# Computational redesign of a minibinder interface against a Verrucomicrobiota phosphoesterase

The target was a phosphoesterase from Verrucomicrobiota; the sequence shown may be one domain of it.

Target sequence: MSDPFRLGLISDTHNHFDPRLPSLLRSVDHILHAGDICQDAILVQLEQIAPVTAVLGNNDVGLPLRETEVVEFASKKFLIHHIVNPRVPSDAVRRRLTQVRPDVVVFGHSHQPFAAEVEDVFFINPGYAGRPRFNQPRSLAILELSGSGMRHEFLAL

Starting binder, 85 residues: MRRLRIKIEKDEDRGDYEIQYSFSNGDGGPEIPVSLRYSNPEYARSRYLRLLELAESGEVPLTEKLARQLFIYAAFVAFVEREAA

Modelled complex:
Amino acid sequence: MSDPFRLGLISDTHNHFDPRLPSLLRSVDHILHAGDICQDAILVQLEQIAPVTAVLGNNDVGLPLRETEVVEFASKKFLIHHIVNPRVPSDAVRRRLTQVRPDVVVFGHSHQPFAAEVEDVFFINPGYAGRPRFNQPRSLAILELSGSGMRHEFLAL
Amino acid sequence: MRRLRIKIEKDEDRGDYEIQYSFSNGDGGPEIPVSLRYSNPEYARSRYLRLLELAESGEVPLTEKLARQLFIYAAFVAFVEREAA
């Protein structure tokens, strides 16, 4: 029996691995990390759950990753980049959107969960997954791909 | 049971590598390919060795998911080393 393809979307972990992550991400087929990882240990812990594709955020130093990754799942093209303003993208981001023409953009940085279609591209920020902080909601996202469909869910941390 | 397939190609124009992999549930369902670009085989080698060491020591369990990640890193490193020979 074929199940939907499930993606775990996480960002801005800032060197914190929440103990609920293995349970919340248990069923995903792949993890996308949109940056601000800070330390290799986070990648080691995520890699124990599922294969990981990760990008550099503005606070990452010394990690041999790229600022942008392009991956494809279930015929949907994903562009992962840390700093993105969906409604007013920078010139560099706009150039990449034109060249790549992704179906989905996964981003981070703002620490705010976001999900919306803008000019036929679905933009999603899974939110902040770092240490608990006063007045800072914490979340990750699950994205399910089945047939031609896609749906997302935010999970509180 | 899931089966993992992997193809690796060098992109001469960009000077990096494209890695395509897919897996299935073993029930004949459609493959869902992933395409990645790697330009840093030293990173992949270090991830492979680090994760393998942790699995062999028992500090992390060698699950099917971890084994897949190890396989992807090892295949990429082996491909790059053959290209350099």

All structures and binding outcomes described here were computed, not observed in an experiment, and whether any of these designs really binds is unknown.

## Strand 3, its flanking loops and helix 2

**Trial 1.** R37S + K65F was made on the starting sequence, the first working design. Binding after the two swaps was predicted to be weaker, so neither was kept. Binder Arg37, on strand 3, had no steady target contact. Binder Lys65, on helix 2, had used its side chain to hydrogen-bond to the backbone of target Arg26 and Ile49. The model could not place the variant reliably, so its new contacts are unknown. A likely factor is that phenylalanine's side chain cannot form hydrogen bonds of that kind.

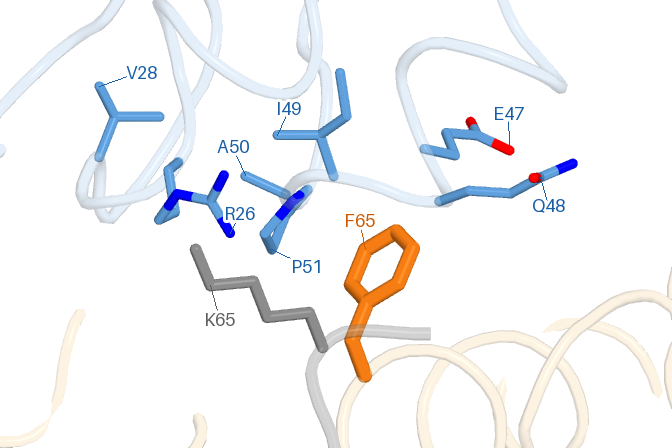
K65F, with the old side chain in gray, the new one in orange and target residues including Arg26, Ile49 and Pro51 in blue. Only one of the repeated predictions is pictured each time, with dashes for its possible hydrogen bonds; some don't hold up in repeat predictions, and the text doesn't count them.

**Trial 2.** R14W + P33R + S39Q was assessed next, and the binder was predicted to outperform the working design by a large margin. All three swaps were carried forward. Binder Trp14, in a loop, only grazed target Gln99. On strand 3, binder Arg33 gained a backbone-to-backbone hydrogen bond with target Ala74, where Pro33 had made no steady contact. In the loop after it, Gln39 packed against target Arg66, which Ser39 had only brushed. Binder Ser35 also gained a backbone pairing with target Glu72. On helix 1, Tyr43 exchanged its packing on target Leu65 for a hydrogen bond to Asp40, while Arg47 lost its salt bridge with Asp40 and bonded to the backbone of Leu43. Removing proline, which restricts backbone hydrogen bonding, may have helped the strand pair, but the three swaps were not separated.

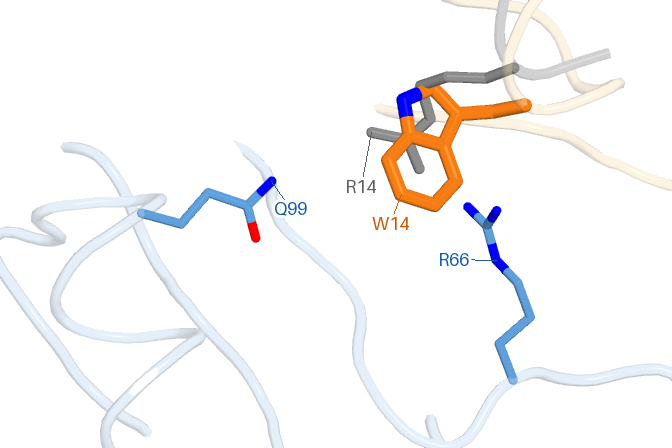
R14W, shown with target residues Arg66 and Gln99.

**Trial 3.** F23L + Q69K followed. By the model's reckoning, this variant was a much weaker binder than the working design, which stayed unchanged. Binder Phe23, on strand 2, had packed against target Phe5, and Gln69, on helix 2, against target Pro51. Neither replacement could be placed with confidence. Leucine lacks the aromatic ring that had faced Phe5, which may have mattered, but the known contacts do not explain so large a drop.

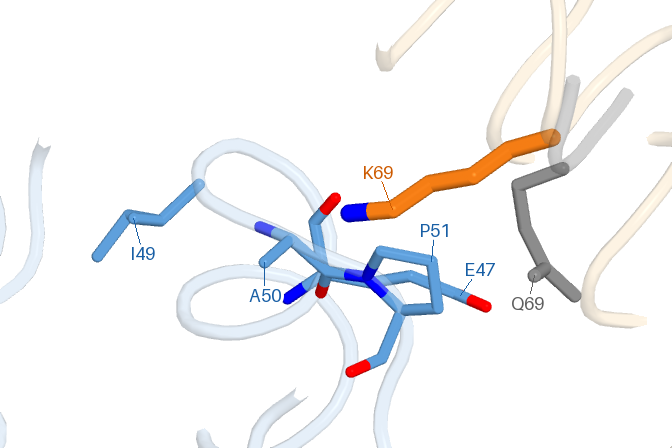
Q69K, laid onto the earlier design's pose, with target residues Glu47, Ile49, Ala50 and Pro51.

## The loop at residue 25 and the neighboring strands

**Trial 4.** N25R was tested alone. Our calculations indicated that it favored complex formation with the target, a plain gain, and Arg25 joined the working design. Asn25, in the loop between strands 2 and 3, had made no steady contact. Arg25 formed a salt bridge with target Asp29 and hydrogen-bonded through its side chain to the backbone of target Pro4. Nearby, binder Asp27 began packing against target Ser2. The pairing of opposite charges with Asp29 probably accounts for much of the predicted improvement.

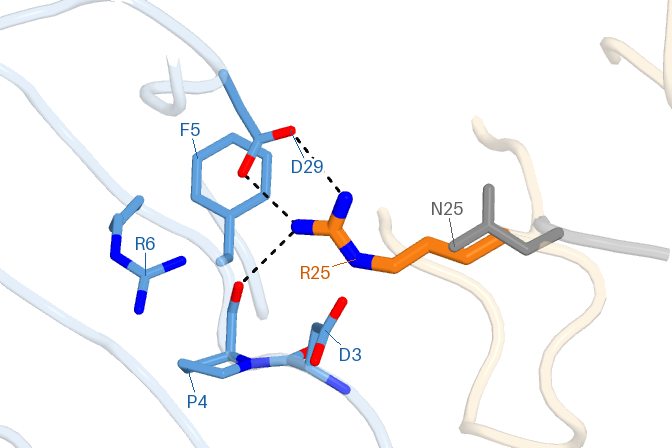
N25R, shown with target residues Asp3, Pro4, Phe5, Arg6 and Asp29.

**Trial 5.** R25M + V34R came next. According to the structural model, the pair greatly decreased binding to the target, and the working design kept Arg25 and Val34. Arg25 had held target Asp29 and the Pro4 backbone; Val34, on strand 3, had packed against target Phe73. No dependable pose emerged for the variant. The likely problem was charge in the wrong places: methionine cannot pair with Asp29, and Arg34 would put a charge where a nonpolar side chain had met an aromatic ring. The trial did not separate the two effects.

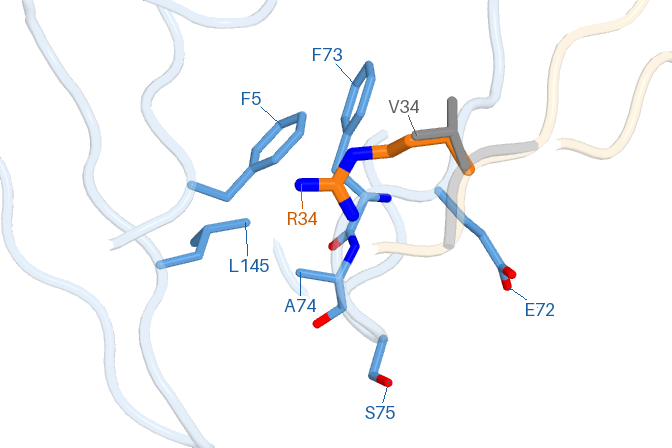
V34R, laid onto the earlier design's pose, with target residues including Phe5, Glu72 and Phe73.

**Trial 6.** I32V + Y43F was the next combination. Binding after these swaps was predicted to be much weaker, and both were dropped. Binder Ile32, on strand 3, had packed against target Phe5. Tyr43, on helix 1, had hydrogen-bonded to target Asp40 and packed on Asp40 and Pro64. The variant's placement was too uncertain to compare contacts. Phenylalanine lacks tyrosine's hydroxyl, so losing the bond to Asp40 is a plausible contributor, alongside the smaller side chain at position 32.

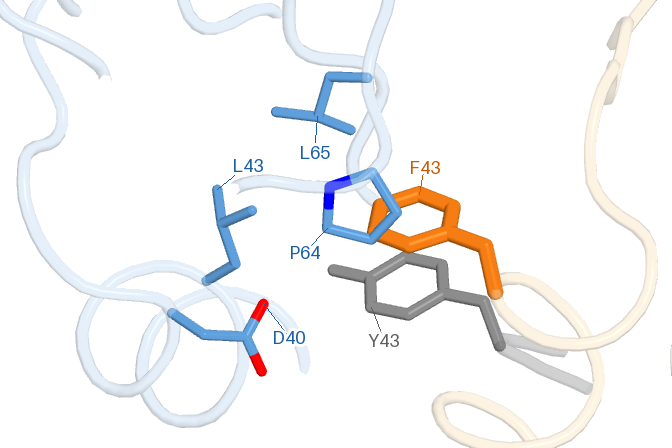
Y43F, laid onto the earlier design's pose, with target residues Asp40, Leu43, Pro64 and Leu65.

**Trial 7.** R25K + I32M was assessed, and the binder was predicted to perform about like the working design, so neither swap was adopted. Lys25 kept both the salt bridge with target Asp29 and the hydrogen bond to the Pro4 backbone, and Met32 still packed against target Phe5. Binder Phe23 and Val34 also reached Phe5, while Asp27 lost its packing on target Ser2. The near-equal result fits the preserved chemistry: a positive charge at 25 and a sizable nonpolar side chain at 32.

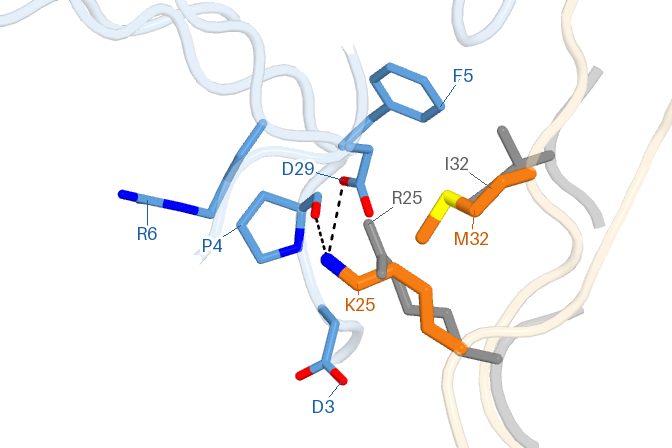
R25K and I32M, shown with target residues Asp3, Pro4, Phe5, Arg6 and Asp29.

**Trial 8.** R3G + S35V followed. By the model's reckoning, the variant was a plainly stronger binder than the working design, and both swaps were carried forward. Position 3, in a loop, had no steady target contact before or after. On strand 3, Val35 kept the backbone hydrogen bond with target Glu72 and the packing on it that Ser35 had made. Elsewhere, binder Val34 gained packing on target Phe5, while binder Arg37 came near target Arg66, a pairing of like charges. These contacts do not clearly explain the gain, and the swaps were not tested apart.

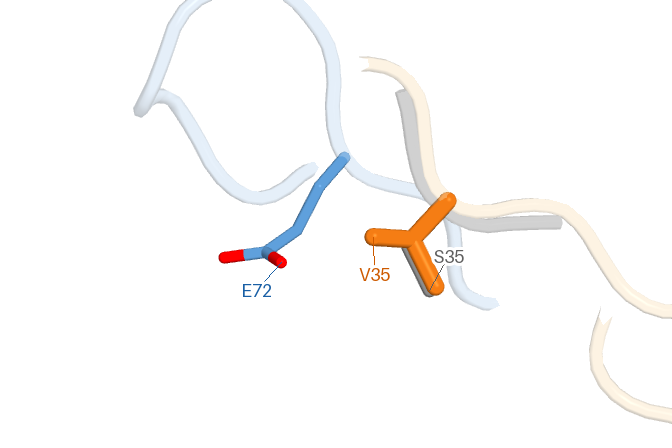
S35V, shown with target residue Glu72.

## Around target Arg66, and the edge of strand 3

**Trial 9.** Q39F + Q69R was tried next. Our calculations indicated that the pair disfavored complex formation with the target, and the working design stood. Locally, contacts grew: Phe39 packed on target Pro64, Leu65 and Arg66, while Arg69 packed on Ala50 and Pro51 and hydrogen-bonded to the backbone of Glu47. Binder Lys65 also gained a salt bridge with target Asp29. On helix 1, however, binder Arg47 lost its contacts with target Leu43, and Leu51 lost its packing on target Glu47. Those losses may have outweighed the local gains.

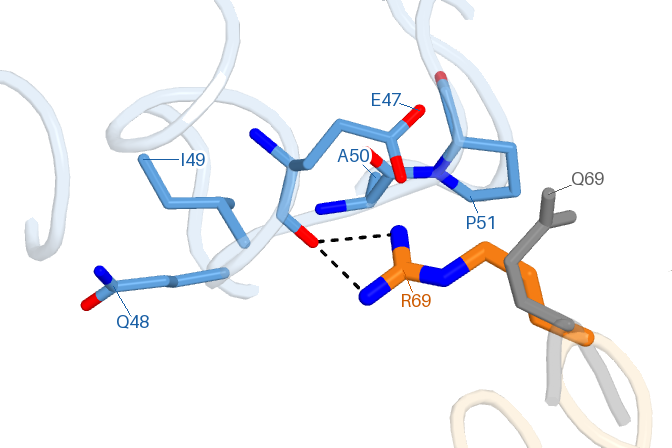
Q69R, shown with target residues Glu47, Gln48, Ile49, Ala50 and Pro51.

**Trial 10.** R25D + R33I + V35S came next. According to the structural model, the combination greatly decreased binding to the target, and none of it was kept. Arg25 had paired with target Asp29 and bonded to the backbone of Asp3 and Pro4. Arg33 had formed a salt bridge with target Glu72 as well as its backbone bond to Ala74, and Val35 had paired with Glu72 through the backbone. The model gave no trustworthy placement for the variant. Reversing the charge at 25, close to target Asp3 and Asp29, probably contributed, but the other swaps may have too.

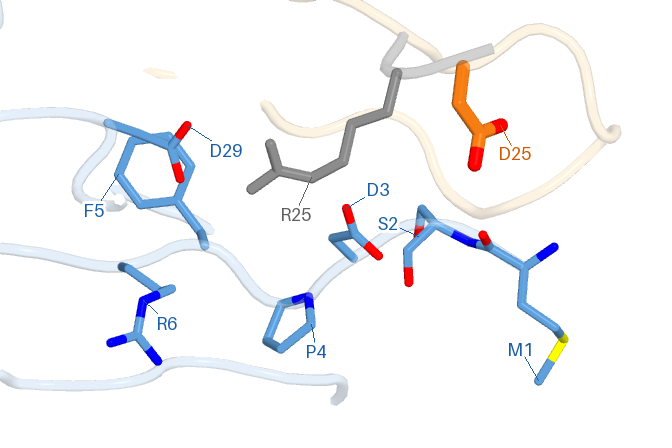
R25D, shown with target residues including Asp3, Pro4 and Asp29.

**Trial 11.** D27N + L36K was the next pair. Binding after it was predicted to be weaker, and the working design was unchanged. Asp27 had packed on target Ser2 and hydrogen-bonded to the backbone of Asp3, despite lying near that residue's like charge; Asn27 made only slight contacts there. Leu36, on strand 3, had packed on target His30, Val71 and Phe73, and Lys36 lost Phe73. A charged side chain probably suited this largely nonpolar patch less well, though the swap at 27 may share responsibility.

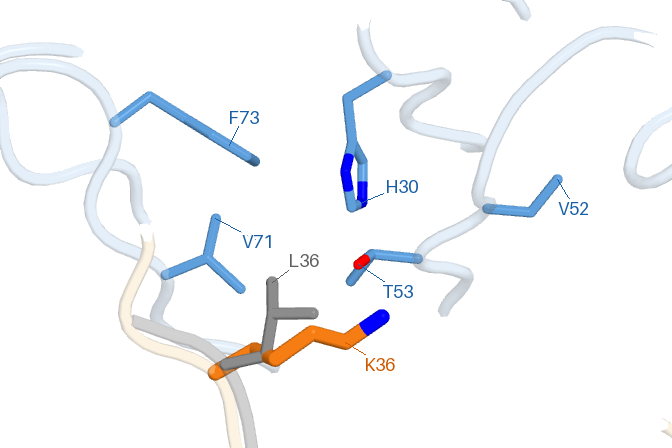
L36K, shown with target residues including His30, Val71 and Phe73.

**Trial 12.** Q20R + F23Y + E83L was assessed, and the binder was predicted to perform about like the working design, which was retained. Positions 20 and 83 had no steady target contact before or after. Tyr23 lightly touched target Phe5, as Phe23 had, and also Asp29. Binder Asp16 gained packing on target Arg66, while Val34 lost its contact with Phe5. Keeping an aromatic ring at 23 may help explain the small change.

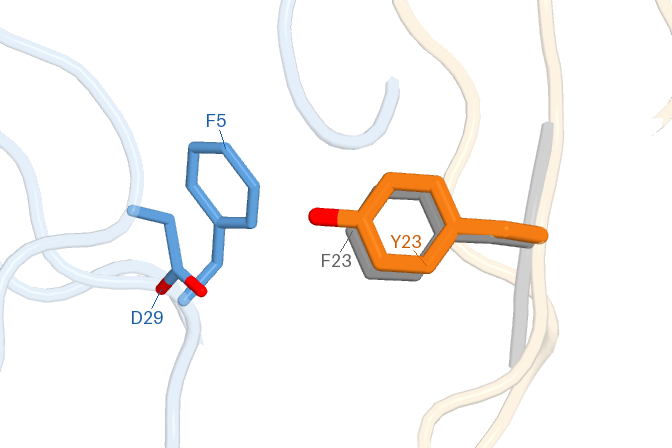
F23Y, shown with target residues Phe5 and Asp29.

## Helix 1 and the nonpolar patch under residue 36

**Trial 13.** D27P + L36P + R47K followed. By the model's reckoning, the variant was a much weaker binder than the working design, and all three swaps were set aside. Pro27 lost the contacts with target Ser2 and Asp3, and Pro36 kept only a slight touch on Val71. On helix 1, Arg47 had formed a salt bridge with target Glu47, bonded to the backbone of Leu43 and packed on Leu43 and Val44. Lys47 instead formed a salt bridge with Asp40. Contacts thinned at all three sites, so the drop cannot be assigned to one.

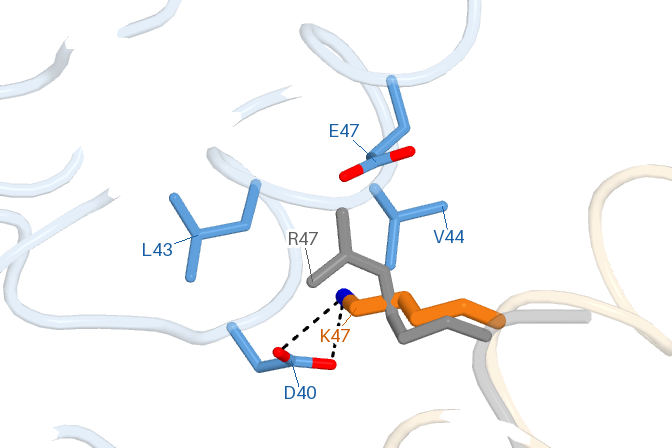
R47K, shown with target residues Asp40, Leu43, Val44 and Glu47.

**Trial 14.** F23L + L51E + K65W was tried next. Our calculations indicated that the combination strongly disfavored complex formation with the target, and it was not adopted. Phe23 had lightly touched target Phe5, and Leu51, on helix 1, had packed on target Glu47. Lys65 had hydrogen-bonded to the backbone of Arg26, Val28 and Ile49 and packed on Asp29, Ala50 and Pro51. No reliable pose was available for the variant. Glu51 would set a negative charge near target Glu47, a probable penalty, but its share is unknown.

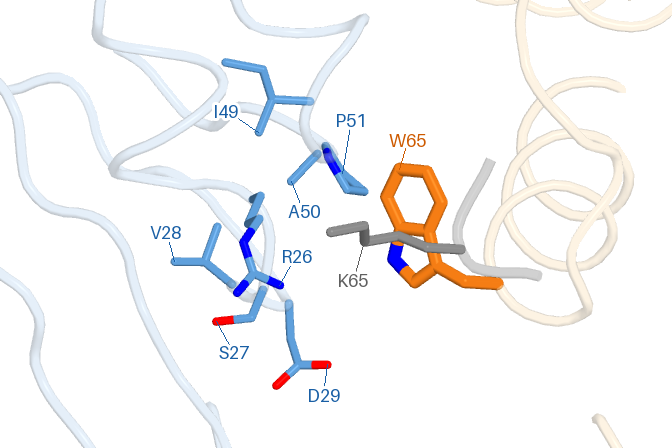
K65W, shown with target residues including Arg26, Val28, Asp29 and Ile49.

**Trial 15.** L36V was tested alone. According to the structural model, it left binding to the target essentially unaffected, and Leu36 was retained. Val36 still packed on target Val71 but lost His30 and Phe73, and binder Arg25 lost its hydrogen bond to the backbone of Asp3. The smaller side chain remained nonpolar, which may be why the predicted cost was negligible.

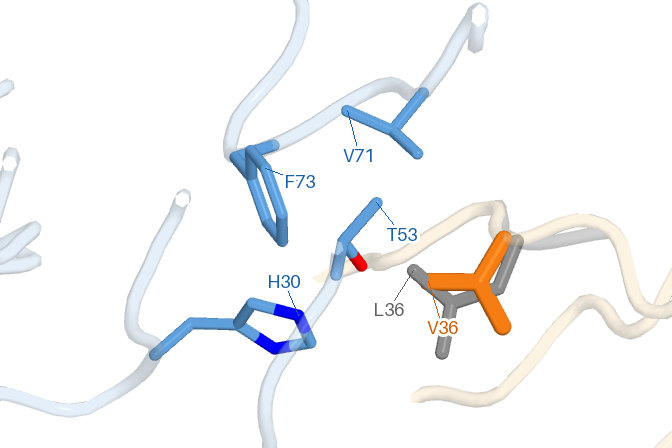
L36V, shown with target residues His30, Thr53, Val71 and Phe73.

**Trial 16.** D16E + L36Q was the next pair. Binding after it was predicted to be much weaker, and the working design stayed as it was. Glu16, on strand 2, preserved Asp16's salt bridge with target Arg66. Gln36, like Val36, packed only on target Val71, but it is polar, a likely mismatch for this patch. Binder Tyr43 also moved from Asp40 to Leu65, and Val34 lost Phe5. Suspicion falls more on Gln36 than on Glu16, without proof.

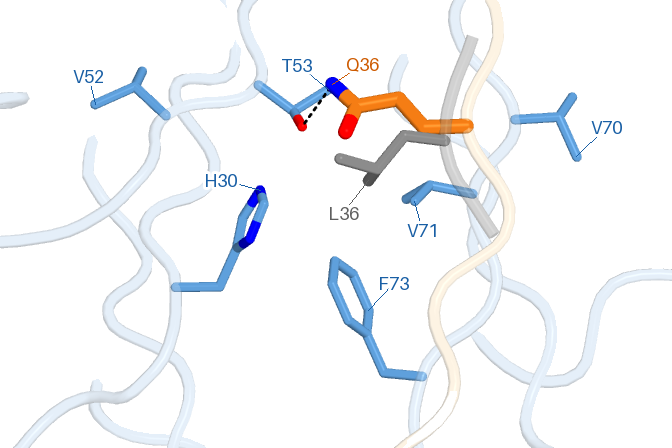
L36Q, shown with target residues including His30, Val71 and Phe73.

**Trial 17.** D16N + R47A was assessed, and the binder was predicted to underperform the working design by a wide margin; both swaps were rejected. Asp16 had paired with target Arg66, and Arg47 with Glu47 while also contacting Leu43 and Val44. The model did not settle on a pose. Neither replacement carries a charge, so both salt bridges would be lost, a reasonable explanation that leaves their separate shares open.

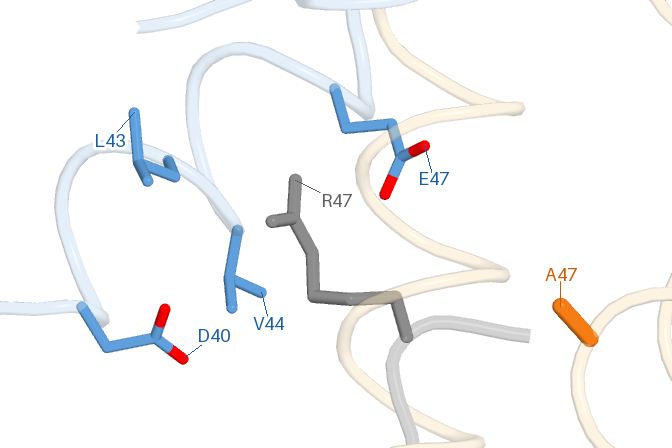
R47A, laid onto the earlier design's pose, with target residues Asp40, Leu43, Val44 and Glu47.

**Trial 18.** V34K + Q39E came next. By the model's reckoning, the variant was a much weaker binder than the working design, and neither swap was kept. Val34 had packed on target Phe5 and Phe73, and Gln39 on Arg66. The variant's contacts could not be read with confidence. Placing lysine's charge against two phenylalanines is the likelier fault, since Glu39 would at least oppose Arg66 in charge, but the pair was not split.

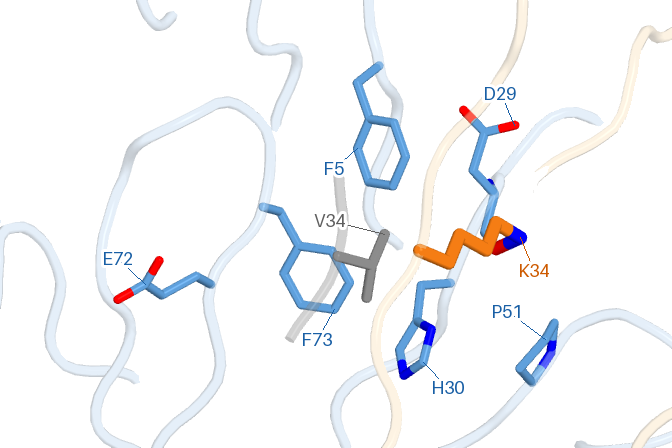
V34K, shown with target residues including Phe5, Asp29 and Phe73.

## The overall best design

The best predicted binder was the one from trial 8, carrying R3G + R14W + N25R + P33R + S35V + S39Q. It was predicted to bind far better than the starting design.

Final binder: MRGLRIKIEKDEDWGDYEIQYSFSRGDGGPEIRVVLRYQNPEYARSRYLRLLELAESGEVPLTEKLARQLFIYAAFVAFVEREAA

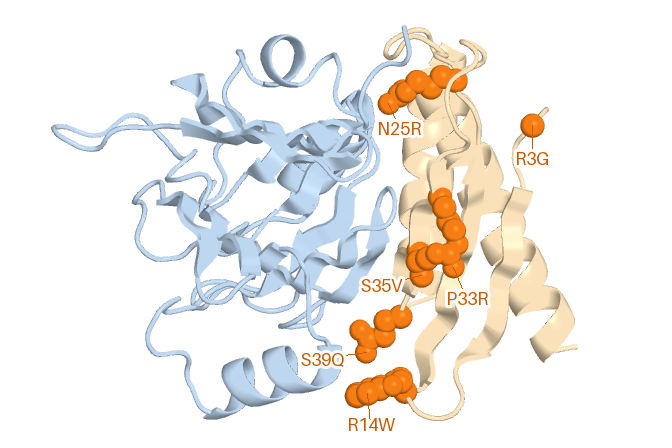
The whole final complex, with the target in pale blue, the binder in pale orange and the side chains that differ from the start as orange spheres.

## What this target wants from a binder

The predictions favor a strand 3 that pairs with the target's edge through its backbone and shows it nonpolar side chains. Positions 33 and 35 supplied the backbone bonds to target Ala74 and Glu72; arginine at 33 and valine at 35 belonged to the best design, though neither was tested alone. Position 34 favored valine facing Phe5 and Phe73, and both trials that put a positive charge there fell far behind, each with a second swap. Position 36 accepted leucine or valine over Val71; lysine, glutamine and proline appeared only in losing combinations. At 32, isoleucine and methionine both served against Phe5.

In the loop, position 25 called for a positive side chain to meet target Asp29. Arginine's benefit was isolated, and lysine looked equivalent alongside I32M. Aspartate at 27 was best left in place, although its replacements were never tested alone.

On the helices, the predictions favored Tyr43 near Asp40, Arg47 near Glu47 and Leu43, nonpolar Leu51, and Lys65 reaching the backbone of Arg26, Val28 and Ile49. Gln69 sat acceptably on Pro51. Around target Arg66, an acidic residue at 16 and glutamine at 39 suited the design. Changes at these sites were tested only in combination, so their individual weights remain uncertain.

The main things to avoid are charge against the phenylalanines, a negative charge at 25 and polar side chains at 36. More local contact is also no guarantee: Q39F + Q69R gained contacts where the swaps were made, yet was predicted to bind less well.